# An antibody Fv against a Gordonia FAS1-like dehydratase domain

An aspartate marks this site on the FAS1-like dehydratase domain-containing protein from Gordonia. It lies in a strand among hydrophobic residues, and several antibody loops converge on it.

Target sequence: MDSLVEGLSYAIDDVVVDPEHVAEFSAILGAPDDVVPPSYFNVVLMGVVREFVMSGAVPHHGVVHTAEAATYKRTLRLGEVVSTTLEVTTVRRRAGAVQVVTTTTVSAPDEPEIAVVTTTIAFEEEGAAADE

Starting Fv: VH: DVQLQESGPSLVKPSQTLSLTCSVTGDSHRRTSVSWIRKFPGNRLEYMGFVDAQGIIRYNPSLKSRISITRDTSKNQYYLDLNSVTTEDTATYYCANLRLSYWGQGTLVTVSA VL: DIVLTQSPATLSVTPGNSVSLSCRASQSVGNNLHWYQQKSHESPRLLIKYASTLESGIPSRFSGSGSGTDFTLSINSVETEDFGMYFCQQRNGYPYTFGGGTKLEIK

Predicted structure:
Amino acid sequence: MDSLVEGLSYAIDDVVVDPEHVAEFSAILGAPDDVVPPSYFNVVLMGVVREFVMSGAVPHHGVVHTAEAATYKRTLRLGEVVSTTLEVTTVRRRAGAVQVVTTTTVSAPDEPEIAVVTTTIAFEEEGAAADE
Amino acid sequence: DVQLQESGPSLVKPSQTLSLTCSVTGDSHRRTSVSWIRKFPGNRLEYMGFVDAQGIIRYNPSLKSRISITRDTSKNQYYLDLNSVTTEDTATYYCANLRLSYWGQGTLVTVSA
Amino acid sequence: DIVLTQSPATLSVTPGNSVSLSCRASQSVGNNLHWYQQKSHESPRLLIKYASTLESGIPSRFSGSGSGTDFTLSINSVETEDFGMYFCQQRNGYPYTFGGGTKLEIK
């Protein structure tokens, strides 16, 4: 299992903005299927977030999302292939509480940051000593 | 970087299932995709299908009734099954990433009685 | 399916000369057209991505141009290691398809 430290990162290359999958996604939302809805960024980013969660670096329970900020330079395009990264940019530990900031990026060829999402989570560290 | 290697039998009898494995090695913190491509005698290339890094699977419609692509993410292995093969399925089979920037070495599979 | 037609089927060239290989699509593929080299007993190697972008590690004598339906791979001053098969591939429409290839051989 991975240790939760600043600089811990995950990447997923070759995420396809697949026209059939976008159409299925848009149908669920009741949205047009001839453009990629902006919310599809959540679908694209889900994989690298899942890698982080499944890494064992954070607990599977008792995790609270306390903040999120996002910047999008453009929407995704049908048929586009993008890469995603998640990096742990801050880890703060105090008396059995842990606060983590992650920075998640979507990039395309020659476009290093078409989306940047910063997420803050917090949880109680398992087995924290009461006398600390 | 990512390295890919195909494995499986080199000879398969007609009507059987051709089963191949693509083993992917590289950075454990970097996931990628797998495509299956075959090259027939006479230098014709056919894109068979892919599984992208998030698990979306697409098959070439010409093979859809016979093809299955699966993965075991814990082993970083990807599997190709092609059912009901004939001698026309004789080809060199490659795995690659979706962008085809990394290719395995290829494995020749002969379908013969 | 989108059909990619490569011409010529075979191109004979003396090392040092320059050549151009054609790939034509049956419908527009935008810039989602890629070029590969395959030498005897080797796996294909990506040369040009997205019509004109040179892949890292590929010599600058290779270049690509075109968009939509007409694409060209150019090799400036062919070297002896350049002989082999060249394929174009589109990823604009599924299924993804390859051209029939151009064999580059010594004259």

That aspartate is D14. Antibody residues are labelled VH or VL and numbered sequentially along each chain; unlabelled residues belong to the target. All structures and outcomes here are computed, and remain plausible predictions untested by measurement. Each step modifies the parent, the best design so far.

## CDR-H2 around V16

Step 1 combines VH D52L + VL N32G. VH D52 hydrogen-bonds to the V16 backbone, while VL N32, in CDR-L1, has no lasting target contact. The variant's predicted hold on the target is far weaker. No reliable binding arrangement emerges, so contacts cannot apportion the loss.

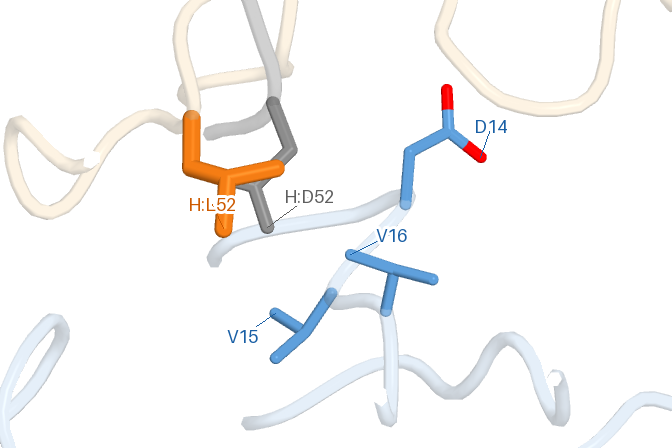
VH D52L beside D14, V15 and V16, with the old side chain gray, the new one orange and target residues blue. The close-ups each come from a single predicted structure, whose polar contacts are dashed; the description keeps to bonds found in a majority of the models.

Step 2 makes VH D52L alone, replacing the same partner of the V16 backbone. The binder is expected to lose affinity relative to the parent. Leucine lies against V16 but cannot hydrogen-bond through its side chain. VH F50 also loses V16, and VH Q54 loses its bonds to V43 and V44, suggesting that the aspartate positions the loop. The larger loss in step 1 implies that VL N32G adds harm in that pairing.

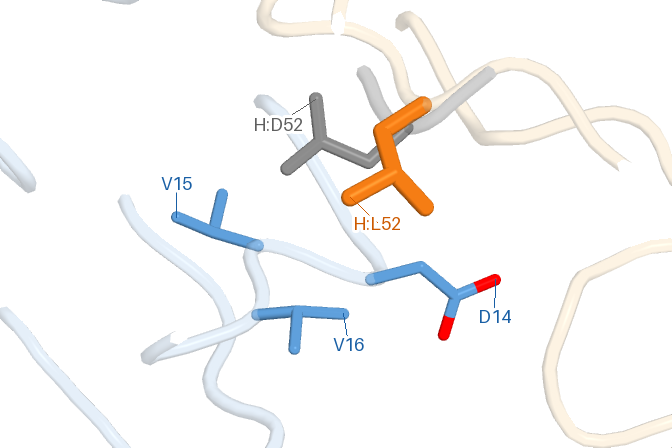
VH D52L with target residues D14, V15 and V16.

Step 3, VH F50Y, adds a hydroxyl to a ring resting on V16. Predicted binding is weaker. Tyrosine keeps that contact and gains a hydrogen bond to D18, so the contacts do not explain the loss. Stripping water from the polar groups may cost more than the bond returns.

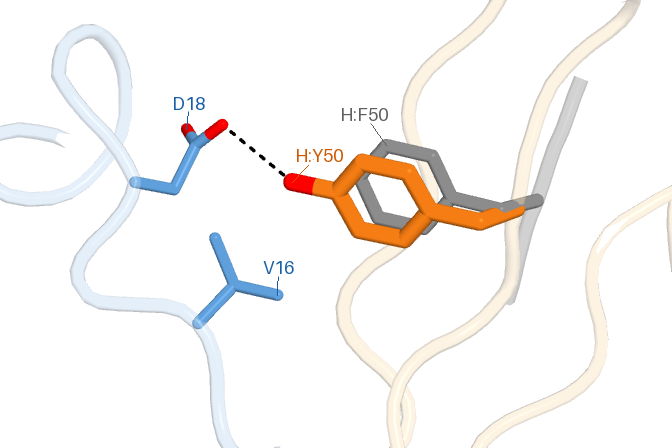
VH F50Y with target residues V16 and D18.

## CDR-H1 between strand and helix

Step 4 is VH R31Q. The arginine pairs its backbone with A11 and D13, while its side chain forms a salt bridge with helical E51. The modelled hold on the target is weaker. Glutamine finds no stable contact and the Fv shifts, with VH H29 losing D2, S9 and Y10 as CDR-H2 picks up contacts with D14, V16 and D18. Arginine's reach and charge probably tether CDR-H1.

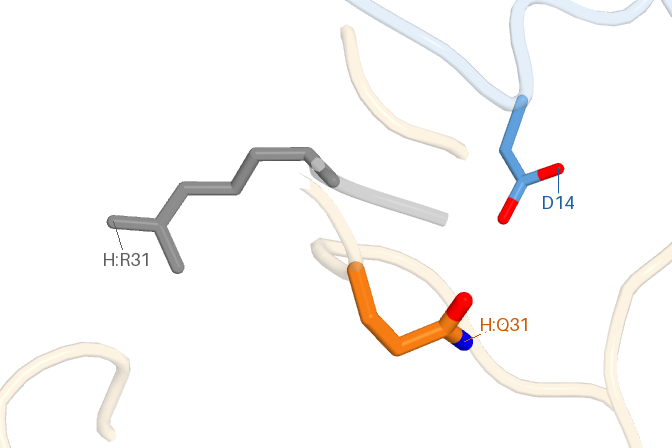
VH R31Q near D14, with the old binder laid onto the new pose.

Step 5, VH R31N, puts asparagine at the same link to A11, D13 and E51. A large loss of affinity is predicted, and the complex has no dependable geometry. Asparagine is neutral like glutamine but shorter, which fits a need for a long, positive side chain.

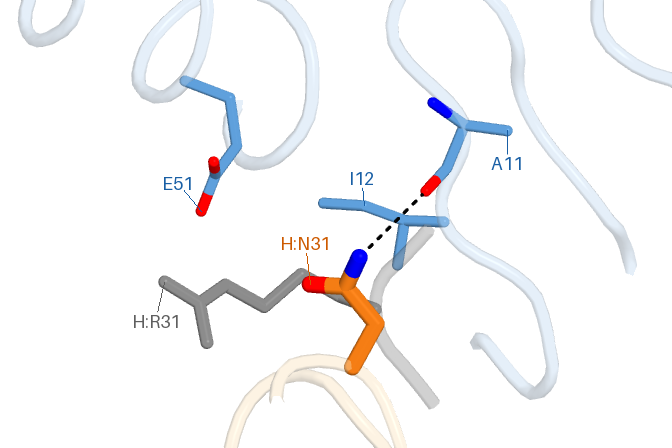
VH R31N with target residues A11, I12 and E51.

## CDR-H2 and CDR-H3 on either side of the strand

Step 6 makes VH I56K in CDR-H2, where isoleucine sits against D18 and H21. Computed binding is weaker. Lysine touches both residues but forms no salt bridge with D18. The position seems to favor nonpolar contact despite the nearby acid.

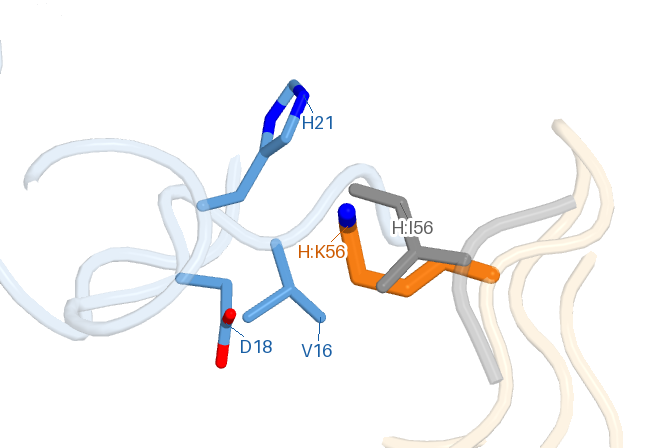
VH I56K with target residues V16, D18 and H21.

Step 7 combines VH N97Y + R99P in CDR-H3. VH N97 only grazes D14, whereas VH R99 forms a salt bridge with it and leans on V81. The predicted hold is weaker. Tyrosine makes no persistent contact, proline merely brushes D14, and VH L98 loses V81, although VH T32 gains contact with D13. The missing salt bridge is a likely cause, but proline's rigidity or tyrosine's bulk could contribute.

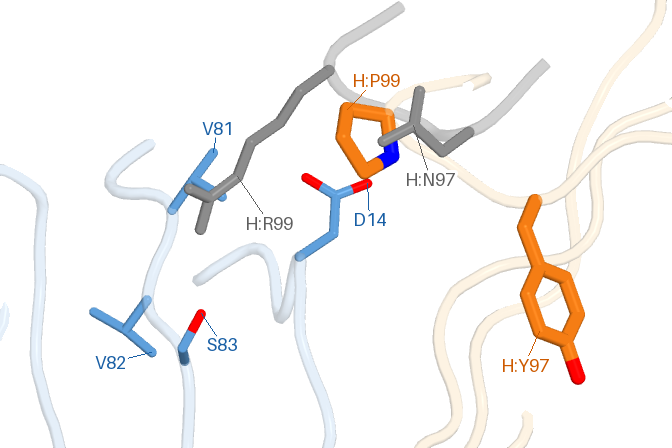
VH N97Y + R99P with target residues D14, V81, V82 and S83.

Step 8 is VH Q54L in CDR-H2. Glutamine touches V15 and hydrogen-bonds to the helical backbone at V43, V44 and G47. The binder is expected to gain affinity over the parent. Leucine gives up those bonds and nestles against I12 and V15, while VH A53 gains a backbone bond with D14 and VH D52 contacts V16 more closely. Covering this hydrophobic patch apparently outweighs the polar contacts. VH Q54L is carried forward.

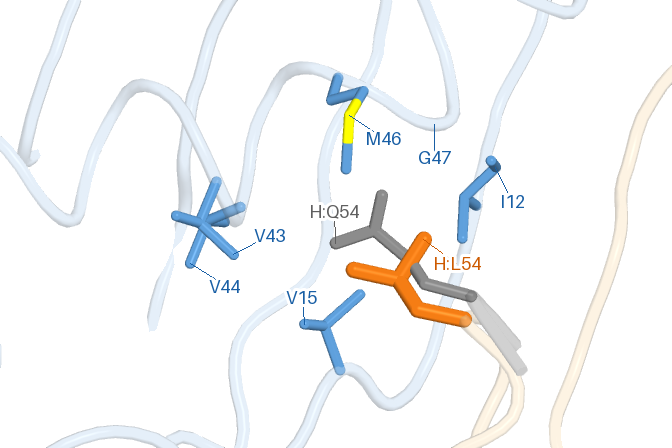
VH Q54L with target residues I12, V15, V43, V44, M46 and G47.

## The strand's flanks, from L8 to H21

Step 9 combines VH H29R + A53G. In CDR-H1, the histidine touches Y10 and hydrogen-bonds to D2 and the backbones of S9 and A11; the alanine pairs its backbone with D14. Predicted binding is stronger. Arginine keeps Y10 and A11, reaches L8 and forms a salt bridge with D2. Glycine preserves the D14 bond, though VH T32 loses its own. Arginine's length or glycine's flexibility may help, but neither is tested alone. Both enter the parent.

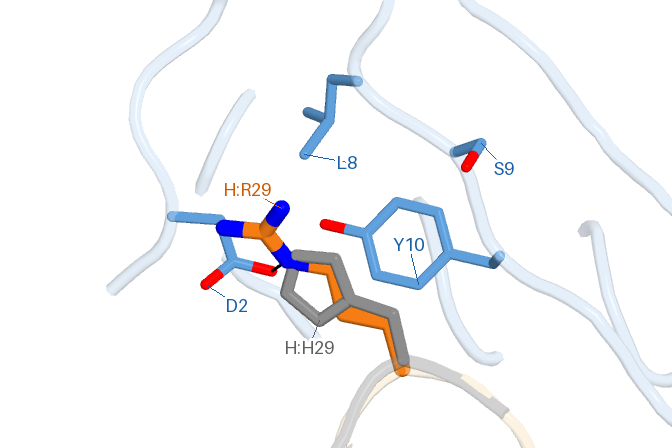
VH H29R with target residues D2, L8, S9 and Y10.

Step 10 makes VH T32I + L54F. The threonine now only skims D13 and D14, and the leucine covers I12 and V15. The modelled hold is essentially unchanged. Isoleucine grazes D13, and phenylalanine keeps V15 while trading I12 for M46. VH G53 gains a backbone bond with D13, and VH R99 loses a hydrogen bond to S83. These exchanges may cancel, and the parent stays.

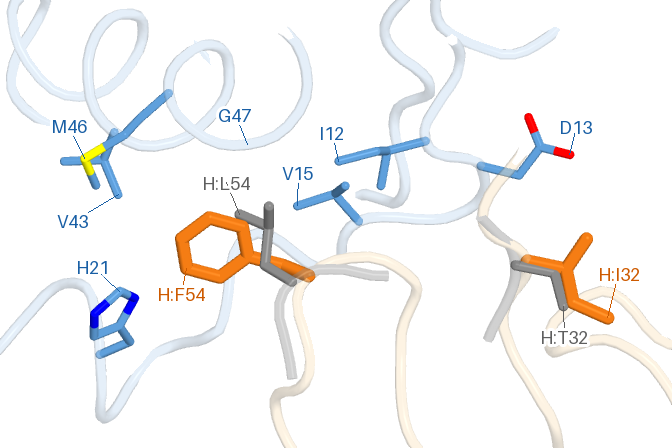
VH T32I + L54F with target residues I12, D13, V15, H21, V43, M46 and G47.

Step 11 combines VH T32I + I56L, changing the threonine beside D13 and D14 and the isoleucine against D18 and H21. A gain in affinity is predicted. VH I32 again grazes D13, and VH L56 retains both partners. VH D52 moves its packing from V16 to V15, and VH R99 loses the S83 bond. The contacts offer no clear explanation. Leucine's branching may fit better, but neither substitution is isolated, and both are carried forward.

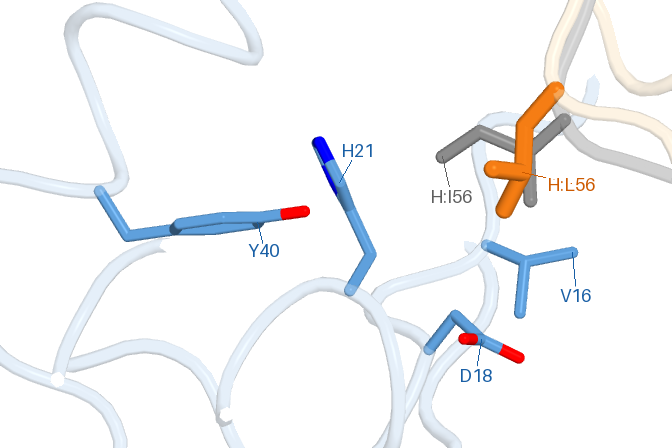
VH I56L with target residues V16, D18, H21 and Y40.

Step 12 is VH R29Y. In this parent, arginine lies along L8 and Y10 and bonds to the S9 and A11 backbones, without the earlier D2 salt bridge. Computed binding is weaker. Tyrosine keeps Y10 and A11 but loses L8 and S9. A long, flexible hydrogen-bond donor seems to follow this stretch better than a ring.

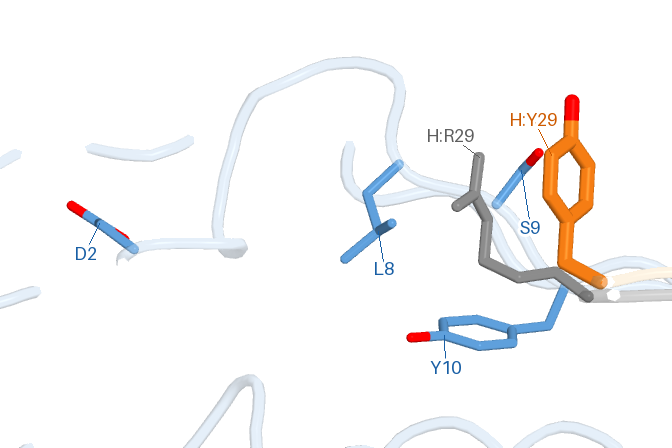
VH R29Y with target residues D2, L8, S9 and Y10.

## The patch formed by D14, V16 and V81

Step 13 combines VH G53K + L98Y. The glycine pairs its backbone with D14, and the CDR-H3 leucine spans D14, V16 and V81. The predicted hold is far weaker, with no credible placement of the Fv. Both replacements are larger, so crowding is plausible, though either could be responsible.

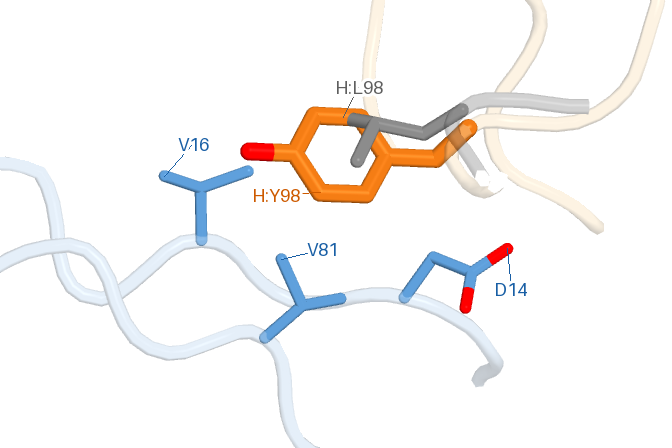
VH L98Y with D14, V16 and V81, the variant laid onto the earlier design's pose.

Step 14 makes VH L54V + L98N, replacing the leucine on I12 and V15 and the one on D14, V16 and V81. The binder is expected to lose much of its affinity. Valine keeps only V15. Asparagine touches D14 and V16 and bonds to the D14 backbone, but loses V81. VH D52 gives up its V16 bond and V15 contact, while VH F50 and VH R58 gain packing on D18. Reduced hydrophobic cover at either position could underlie the loss.

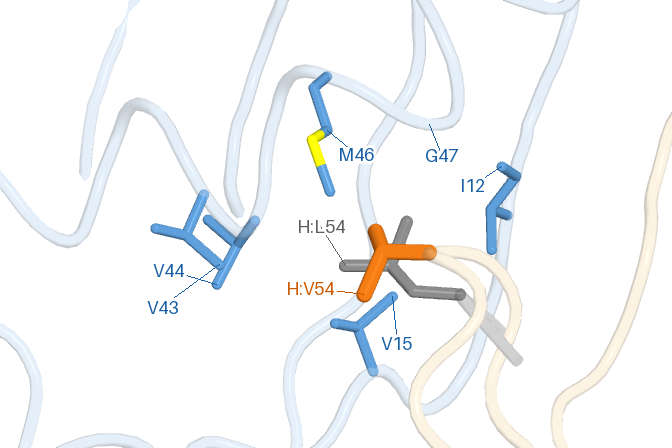
VH L54V with target residues I12, V15, V43, V44, M46 and G47.

Step 15 combines VH L54V + L98D at the same two hydrophobic contacts. Predicted binding is far weaker. Valine again misses I12, and VH D52 loses V15. The new aspartate touches D14 and V81, loses V16 and brings like charges together, probably at a cost. Because steps 14 and 15 share VH L54V, its effect cannot be separated from that of the VH L98 substitutions.

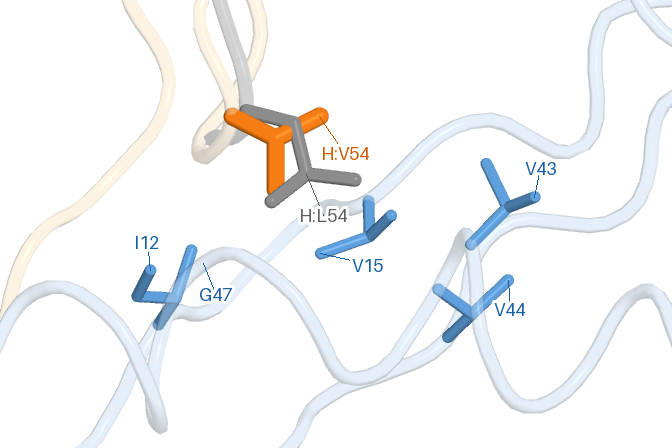
VH L54V with target residues I12, V15, V43, V44 and G47.

## The interface as a whole

The best design comes from step 11 and carries VH H29R + T32I + A53G + Q54L + I56L, with VL unchanged. It is predicted to bind far more strongly than the starting Fv, through a confidently modelled interface.

Final Fv: VH: DVQLQESGPSLVKPSQTLSLTCSVTGDSRRRISVSWIRKFPGNRLEYMGFVDGLGLIRYNPSLKSRISITRDTSKNQYYLDLNSVTTEDTATYYCANLRLSYWGQGTLVTVSA VL: DIVLTQSPATLSVTPGNSVSLSCRASQSVGNNLHWYQQKSHESPRLLIKYASTLESGIPSRFSGSGSGTDFTLSINSVETEDFGMYFCQQRNGYPYTFGGGTKLEIK

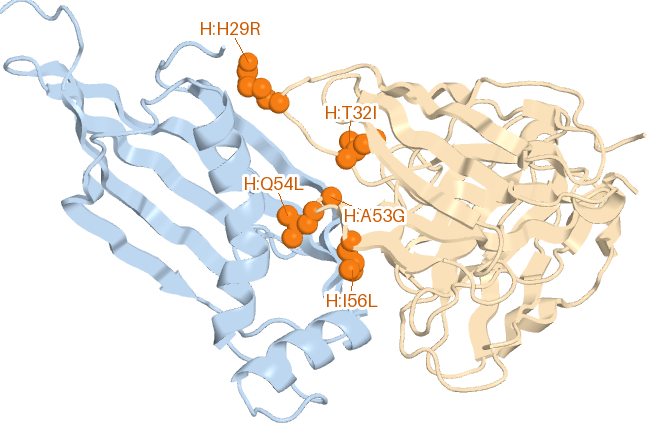
The final complex, with the target pale blue, the binder pale orange and side chains that differ from the start shown as orange spheres.

The predictions favor a binder that hydrogen-bonds along the target strand's backbone, using the main chain of VH R29, VH R31 and VH G53 together with the side chain of VH D52. Arginines meet the surrounding acids: VH R31 at E51 and VH R99 at D14, along with the untested VH R30 at D13 and VH R58 at D18 and E20. VH position 29 suits a long donor that reaches L8 and S9.

Between these polar anchors, the models favor nonpolar side chains: phenylalanine at VH 50 on V16, leucine at VH 54 on I12 and V15, leucine at VH 56 on D18 and H21, and leucine at VH 98 across D14, V16 and V81. They argue against shortening and neutralizing VH R31, making VH D52 hydrophobic, or adding polar groups at VH 50 and 56 merely because D18 is close. On the evidence of paired substitutions only, they also discourage bulk at VH 53 and 98, valine at VH 54, proline at VH 99, and a polar or acidic replacement for VH L98 beside D14.